# Mutating a minibinder against the signal recognition particle 19 kDa protein

The target is the signal recognition particle 19 kDa protein from Caldisphaera.

Target sequence: MPKEDKYIIWPCYIDSAISKNNGRKISKGKAVLKPSIEEIINAAKKLGFNAVVEEKKYPRLWIDQTKRIVIPKVSKKRDLLIKISEEIIKARQKSK

Starting binder sequence: PSPEEELWELKDDIQDEMILAYEDMVEVIKKKKGGLTKEEEKKLAKAFNKLEDAFLKAVEEIMQ

Here is the predicted structure of the unmutated complex.
Amino acid sequence: MPKEDKYIIWPCYIDSAISKNNGRKISKGKAVLKPSIEEIINAAKKLGFNAVVEEKKYPRLWIDQTKRIVIPKVSKKRDLLIKISEEIIKARQKSK
Amino acid sequence: PSPEEELWELKDDIQDEMILAYEDMVEVIKKKKGGLTKEEEKKLAKAFNKLEDAFLKAVEEIMQ
Repeated sequence: MPKEDKYIIWPCYIDSAISKNNGRKISKGKAVLKPSIEEIINAAKKLGFNAVVEEKKYPRLWIDQTKRIVIPKVSKKRDLLIKISEEIIKARQKSK
Repeated sequence: PSPEEELWELKDDIQDEMILAYEDMVEVIKKKKGGLTKEEEKKLAKAFNKLEDAFLKAVEEIMQ
């Protein structure tokens, strides 16, 4: 089943520049500034998940949020969002 | 799981389904009109955002 066994993850869900009212789903302190779709894909791969990119517009941010990630339901969504954010933070620190 | 976590998961599931339904409706409208202008997309997005806000707030109040 396409979407019944998968999560949809928008970059705004973990973006520290986005308010919770506009779509952030984790605390600002656990989020990462302006995560790219590529960073999310790479983080998912590092966590062992196959991620698929879809081109869709997030209604509240329809101009700027035009890609999303579909990933398997392997754990609670909030925990997965936090892990993805942490992996991006780690990756950015290593590229310095 | 905590009551706060259960509410978060419920609202997230509802929001995902609402956005999927919205996308399907937008695609139907695009097919019938041969596309949408940016102003038309903005109008639909704004209308959806109001609907989403109202419904999810009602869910939160009921689940308290």

All structures and effects on binding described here are computed predictions, presumably reasonable guesses but not measurements.

1. The first candidate changes the binder's Y to L at position 22 and F to W at position 48, and it greatly underperforms its parent, the starting design, in silico. Both original rings, one from each helix, rest against target P59. Aromatic faces suit proline, so a smaller aliphatic group and a bulkier ring may spoil a shared fit. The candidate cannot be placed reliably on the target, leaving its own contacts unknown.

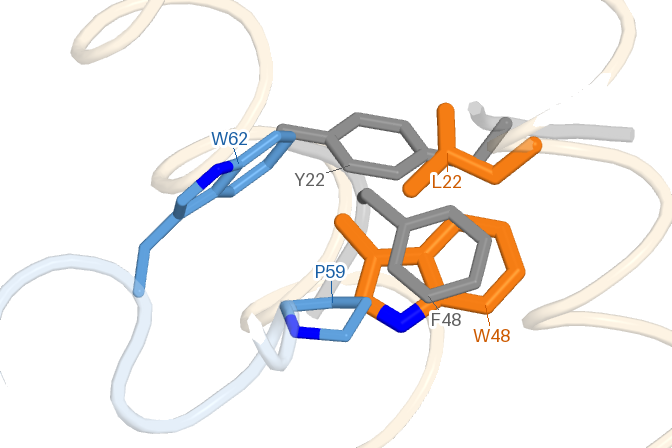
Y to L at position 22 and F to W at position 48, with old side chains in gray, new ones in orange, and target P59 and W62 in blue. In every panel, a dashed line is a polar contact in that particular model; the text goes by what most predictions agree on, which may be fewer bonds.

2. Mutating D to L at position 12, K to E at position 42, N to E at position 49 and E to I at position 52 is predicted to impair binding severely. In the parent, D12 forms salt bridges with target K25 and K77, E52 pairs with target R60, and N49 hydrogen bonds to the backbone of target P59. The replacements cannot supply these bonds, which may matter more than altering binder K42 beside target W62.

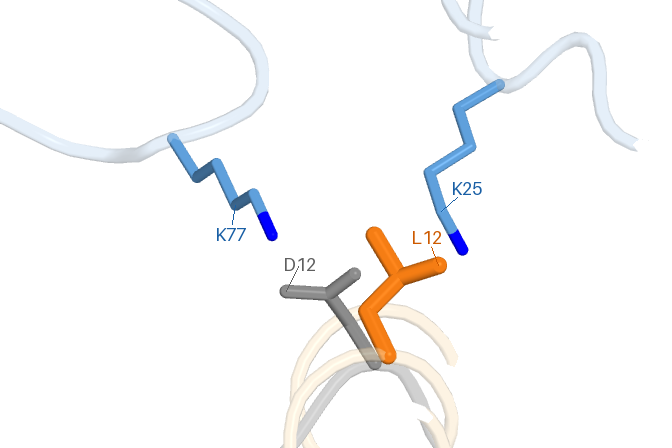
D to L at position 12, overlaid on the parent's pose, with target K25 and K77.

3. A candidate with L to P at position 20 and K to A at position 30 underperforms in silico. Binder L20 touches target I8, whereas binder K30 has no lasting partner on the target. Proline lacks the amide hydrogen needed within a helix and is the likelier cause, although the mutations are not tested separately.

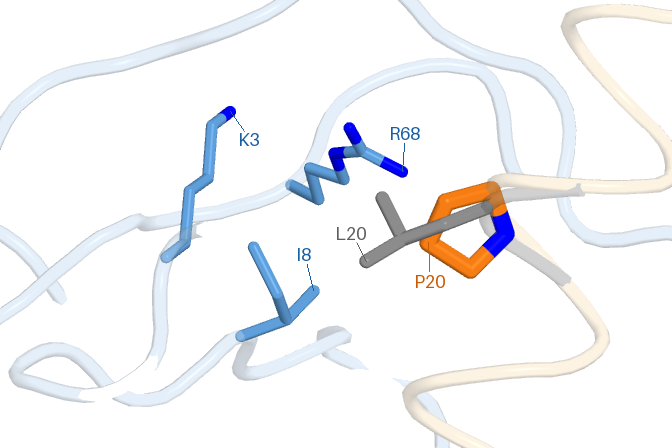
L to P at position 20, with target K3, I8 and R68.

4. The combination of W to Q at position 8, I to Y at position 19, K to V at position 42 and D to Y at position 53 is predicted to be strongly deleterious. The parent's W8 lies against target K25, K77, R78 and L81, a surface that glutamine probably cannot cover. The salt bridge from binder D53 to target R60 is also forfeited, and tyrosine at 19 could alter the fit against target Y58 and P59.

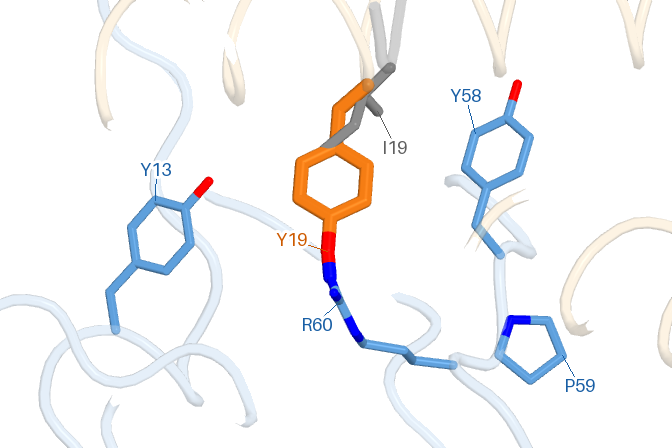
I to Y at position 19, with target Y13, Y58, P59 and R60.

5. Changing Q to H at position 15, I to L at position 19, E to D at position 41 and A to Y at position 45 is predicted to impair binding. Binder Q15 hydrogen bonds to target K25, and binder E41 pairs with target K57; both interactions depend on side-chain reach. Tyrosine may also be too large for the place that binder A45 occupies against target P59 and W62.

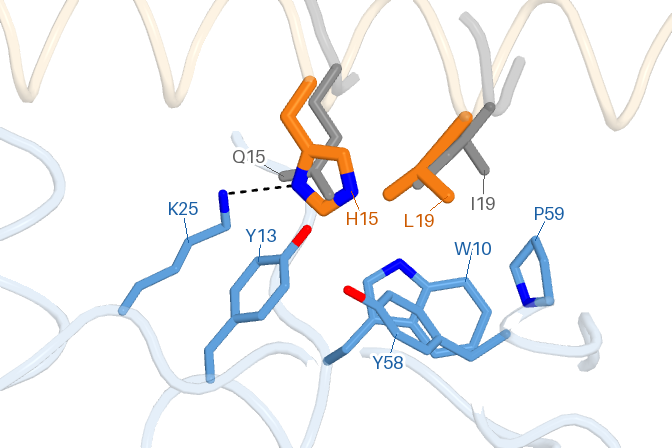
I to L at position 19 and Q to H at position 15, with target K25, Y58 and P59.

6. With L to T at position 20 and Y to K at position 22, the candidate underperforms by a wide margin in silico. The original residues offer nonpolar surface to target I8 and P59, respectively. Threonine is smaller and less suited to a helix, while lysine brings positive charge toward an already basic surface. Either could account for the result.

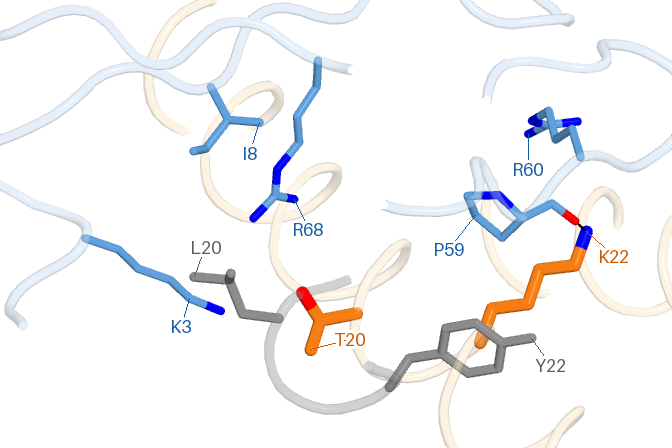
L to T at position 20 and Y to K at position 22, with target I8, P59 and R60.

7. Mutation of E to Y at position 9 and E to R at position 23 is predicted to be highly deleterious. Binder E9 only grazes target K76, but binder E23 lies against target K56 and forms a salt bridge with target R68. Reversing that charge plausibly turns attraction into repulsion.

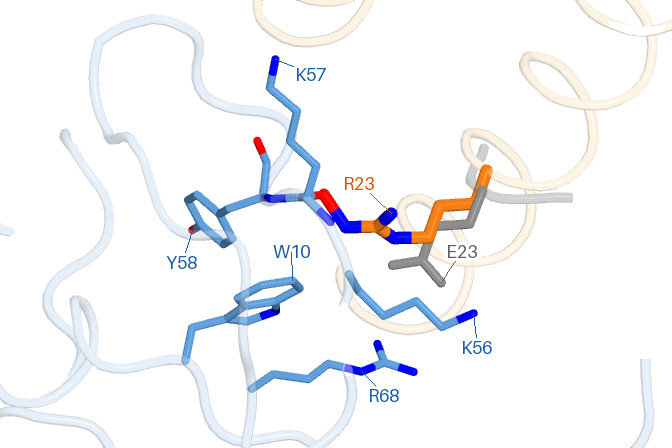
E to R at position 23, with target K56, K57 and R68.

8. This candidate carries W to D at position 8, A to K at position 45, N to E at position 49 and E to I at position 52, and it markedly underperforms in silico. Aspartate matches the charge of the basic target residues around binder W8 but lacks the indole's broad surface. The other mutations disturb the second helix where it meets target P59, R60 and W62, so the damage may be spread across both regions.

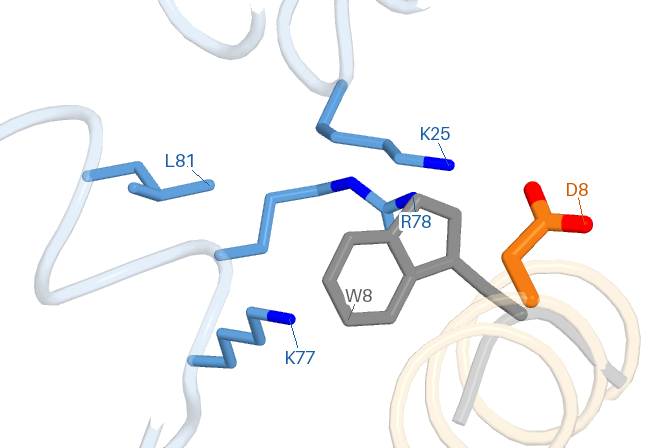
W to D at position 8, with target K25, K77, R78 and L81.

9. Together, Q to F at position 15 and E to A at position 52 are predicted to impair binding. Phenylalanine cannot reproduce the hydrogen bond to target K25, nor alanine the salt bridge to target R60. Nonpolar groups seem a poor exchange for polar partners at one or both sites.

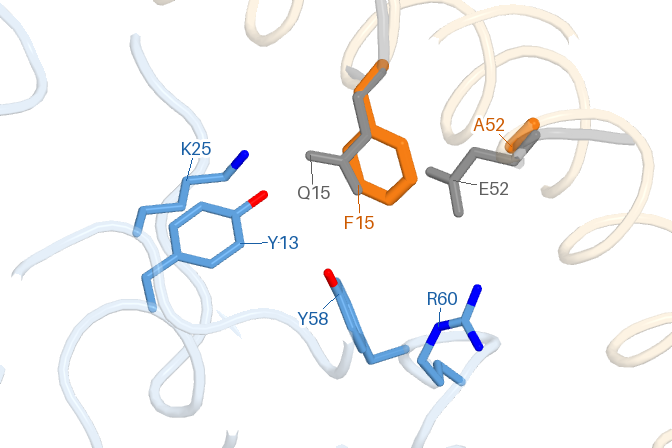
Q to F at position 15 and E to A at position 52, with target K25, Y58 and R60.

10. A strongly deleterious effect is predicted for W to Y at position 8, K to Y at position 42, A to L at position 45 and E to V at position 52. Position 8 stays aromatic but shrinks, positions 42 and 45 grow bulkier beside target W62, and target R60 loses an acidic partner. Like the earlier candidates, this one has no dependable modelled placement, so these explanations rest on the parent's contacts. The starting design remains the parent.

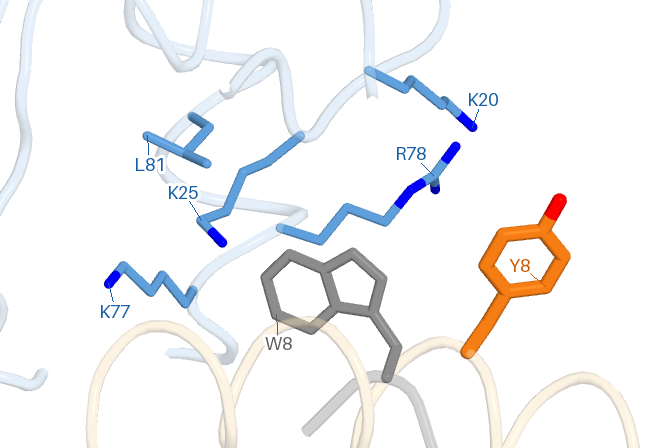
W to Y at position 8, with target K25, K77, R78 and L81.

11. The candidate with E to Y at position 23 and K to E at position 42 outperforms the parent in silico. Binder Y23 gives up the salt bridge to target R68, instead hydrogen bonding to the backbone of target K57 and lying against K57 and P59. Binder E42 stays against target W62 and adds a hydrogen bond to it, as a carboxylate can with an indole NH.

Elsewhere, binder K38 reaches target W62 and binder N49 gains a backbone hydrogen bond with target R60, while binder L20 and A45 lose touch with target I8 and P59, respectively. Either mutation could be responsible for the gain, and both pass into the new parent.

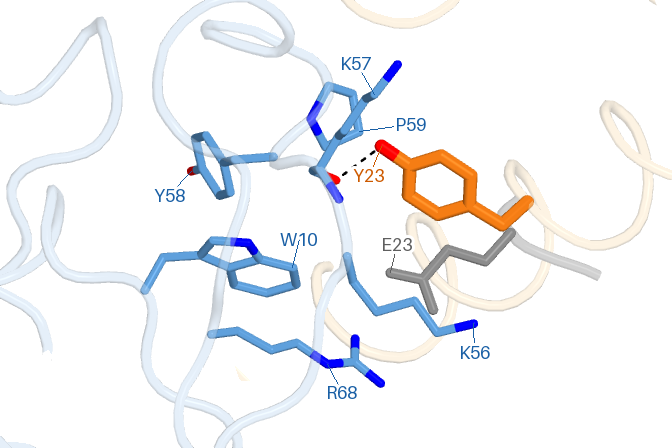
E to Y at position 23, with target K56, K57, P59 and R68.

12. Introducing E to Q at position 9, D to W at position 12, F to I at position 48 and N to Y at position 49 is predicted to impair binding greatly. Tryptophan cannot replace the salt bridges from binder D12 to target K25 and K77. Removing the ring beside target P59 and enlarging the residue beside target R60 may add to the cost.

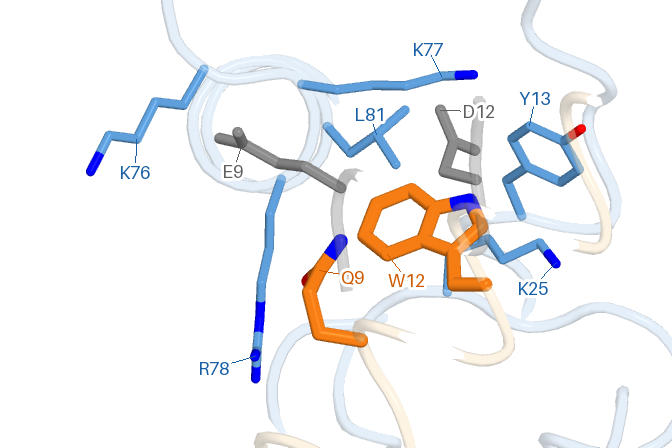
D to W at position 12 and E to Q at position 9, with target K25, K76 and K77.

13. The pair D to Y at position 12 and A to S at position 45 is predicted to be severely deleterious. Serine is a modest change next to target W62, whereas tyrosine removes the charge that engages target K25 and K77. Leucine, tryptophan and tyrosine at 12 all appear in much poorer candidates, suggesting a need for the acid, though none is tested alone.

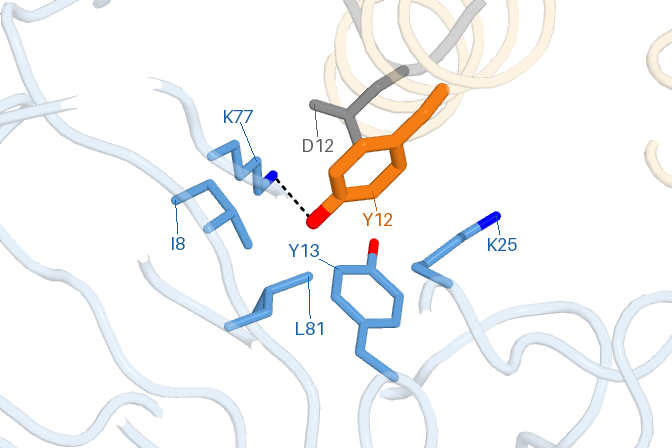
D to Y at position 12, with target Y13, K25 and K77.

14. A candidate bearing W to Y at position 8 and I to V at position 19 underperforms heavily in silico. In this parent, W8 adds a hydrogen bond with the backbone of target K25 to its packing, and binder I19 meets target W10, Y58 and P59. Both mutations look conservative, but both shrink the side chain, so size and shape probably matter at one site or both.

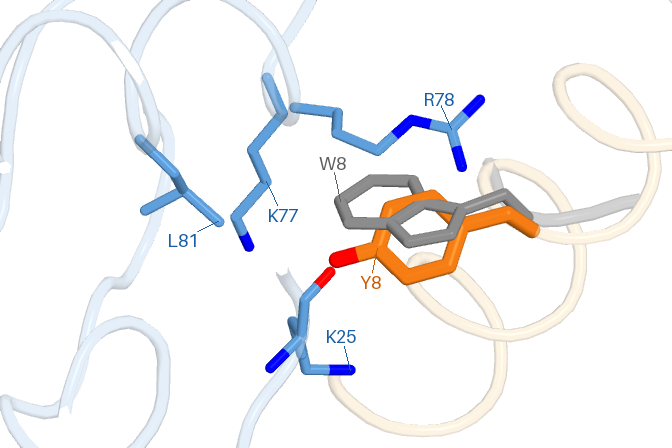
W to Y at position 8, overlaid on the parent's pose, with target K25, K77, R78 and L81.

15. Changing E to R at position 5 and E to D at position 42 is predicted to impair binding sharply. Arginine puts a like charge where binder E5 forms a salt bridge with target K76. Aspartate keeps the charge at 42 but, being one methylene shorter, may fail to reach target W62.

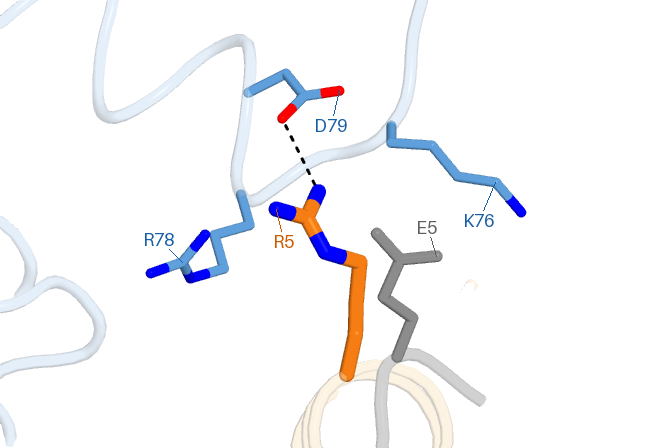
E to R at position 5, with target K76, R78 and D79.

16. With E to M at position 9 and D to S at position 53, the candidate greatly underperforms in silico. Binder E9 has only glancing contact with target K76, so the lost salt bridge from binder D53 to target R60 is the more evident explanation. Reduced negative charge could also weaken the expected attraction to this basic surface. Candidate 11 remains the parent.

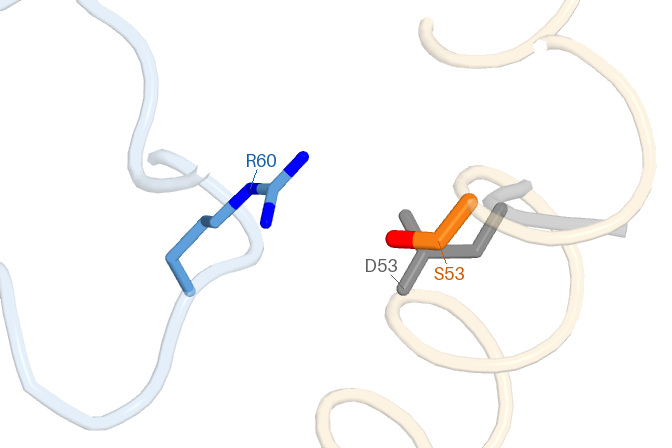
D to S at position 53, with target R60.

17. Mutating I to F at position 19 and K to E at position 38 is predicted to improve binding. Each new residue keeps the same target neighbors: W10, Y58 and P59 for position 19, and W62 for position 38. Binder Q15 gains a hydrogen bond to target Y13, and binder D16 meets target I8. Binder Y23 trades contact with target P59 for K56, while binder N49 loses its backbone bond with target R60.

These shifts do not clearly explain the gain, though an acid in place of a base may suit the target's charge. This candidate becomes the parent.

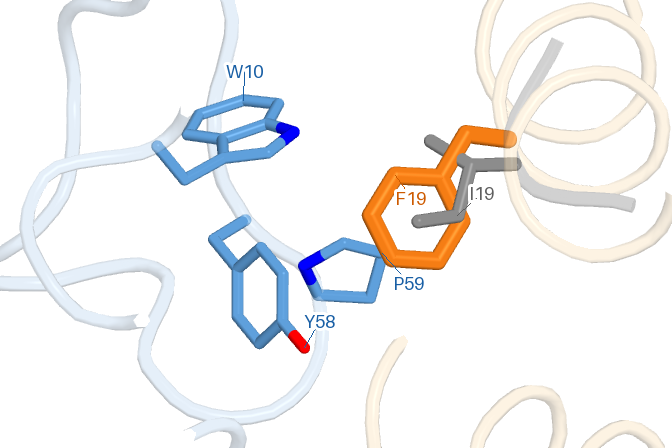
I to F at position 19, with target W10, Y58 and P59.

18. The combination of P to S at position 1, F to I at position 19, Y to E at position 23 and K to A at position 30 is predicted to be beneficial. Positions 19 and 23 return to their starting residues. Binder E23 recovers the salt bridge to target R68 in place of the bond to the target K57 backbone, and binder I19 touches target Y58 and P59 but not W10.

Binder L20 regains target I8 and binder N49 regains its backbone bond with target R60, while binder Q15 loses its bond to target Y13. Binder S1 merely brushes target K76, and binder A30 makes no persistent contact, although removing a lysine may help electrostatically. All four mutations are kept, with their separate contributions unresolved.

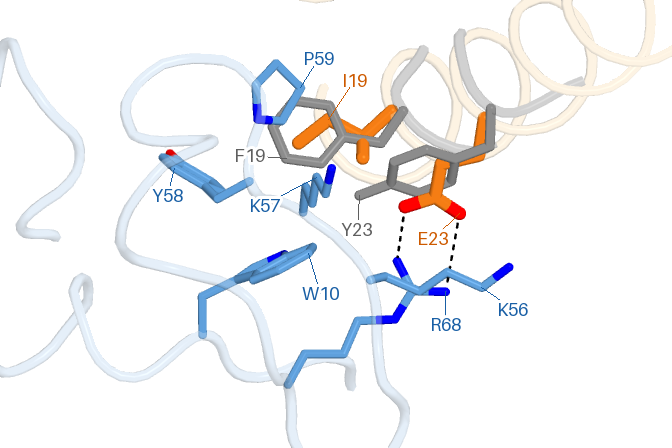
Y to E at position 23 and F to I at position 19, with target K56, Y58, P59 and R68.

Candidate 18 is the best design overall and far outperforms the starting design in silico, with a confidently predicted interface. Its net mutations are P to S at position 1, K to A at position 30, and K to E at positions 38 and 42.

Final binder sequence: SSPEEELWELKDDIQDEMILAYEDMVEVIAKKKGGLTEEEEEKLAKAFNKLEDAFLKAVEEIMQ

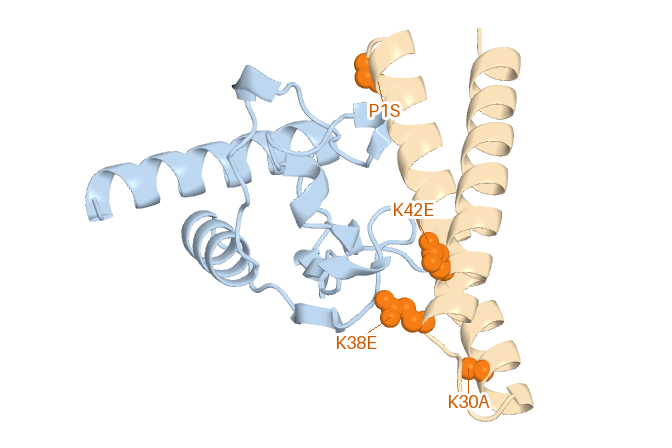
The final complex, with the target in pale blue, the binder in pale orange and side chains that differ from the start as orange spheres.

For this target, the predictions favor an acidic binder face surrounding closely fitted nonpolar residues. On the first helix, binder E4 pairs with target R78, E5 with target K76, D12 with target K25 and K77, D16 with target K77, and E23 with target R68. On the second, binder E41 pairs with target K57, and E52 and D53 with target R60. The best design also has glutamate in place of lysine at 38 and 42, beside target W62. Binder Q15 and N49 supply neutral hydrogen bonds.

The favored packing uses tryptophan at binder position 8 against target L81 and the neighboring basic side chains, and leucine at 20 against target I8. Binder I19, Y22 and F48 gather around target P59, and a small alanine at 45 sits by target W62. There is some latitude, since phenylalanine at 19 and tyrosine at 23 both occur in improved candidates.

Because mutations are always tested in groups, advice on any single position is an inference. With that limit, the predictions argue against adding positive charge to the binder's interface, removing its acids at 12, 52 or 53, placing proline within its first helix, enlarging A45, or replacing the aromatic side chains at 8, 22 and 48.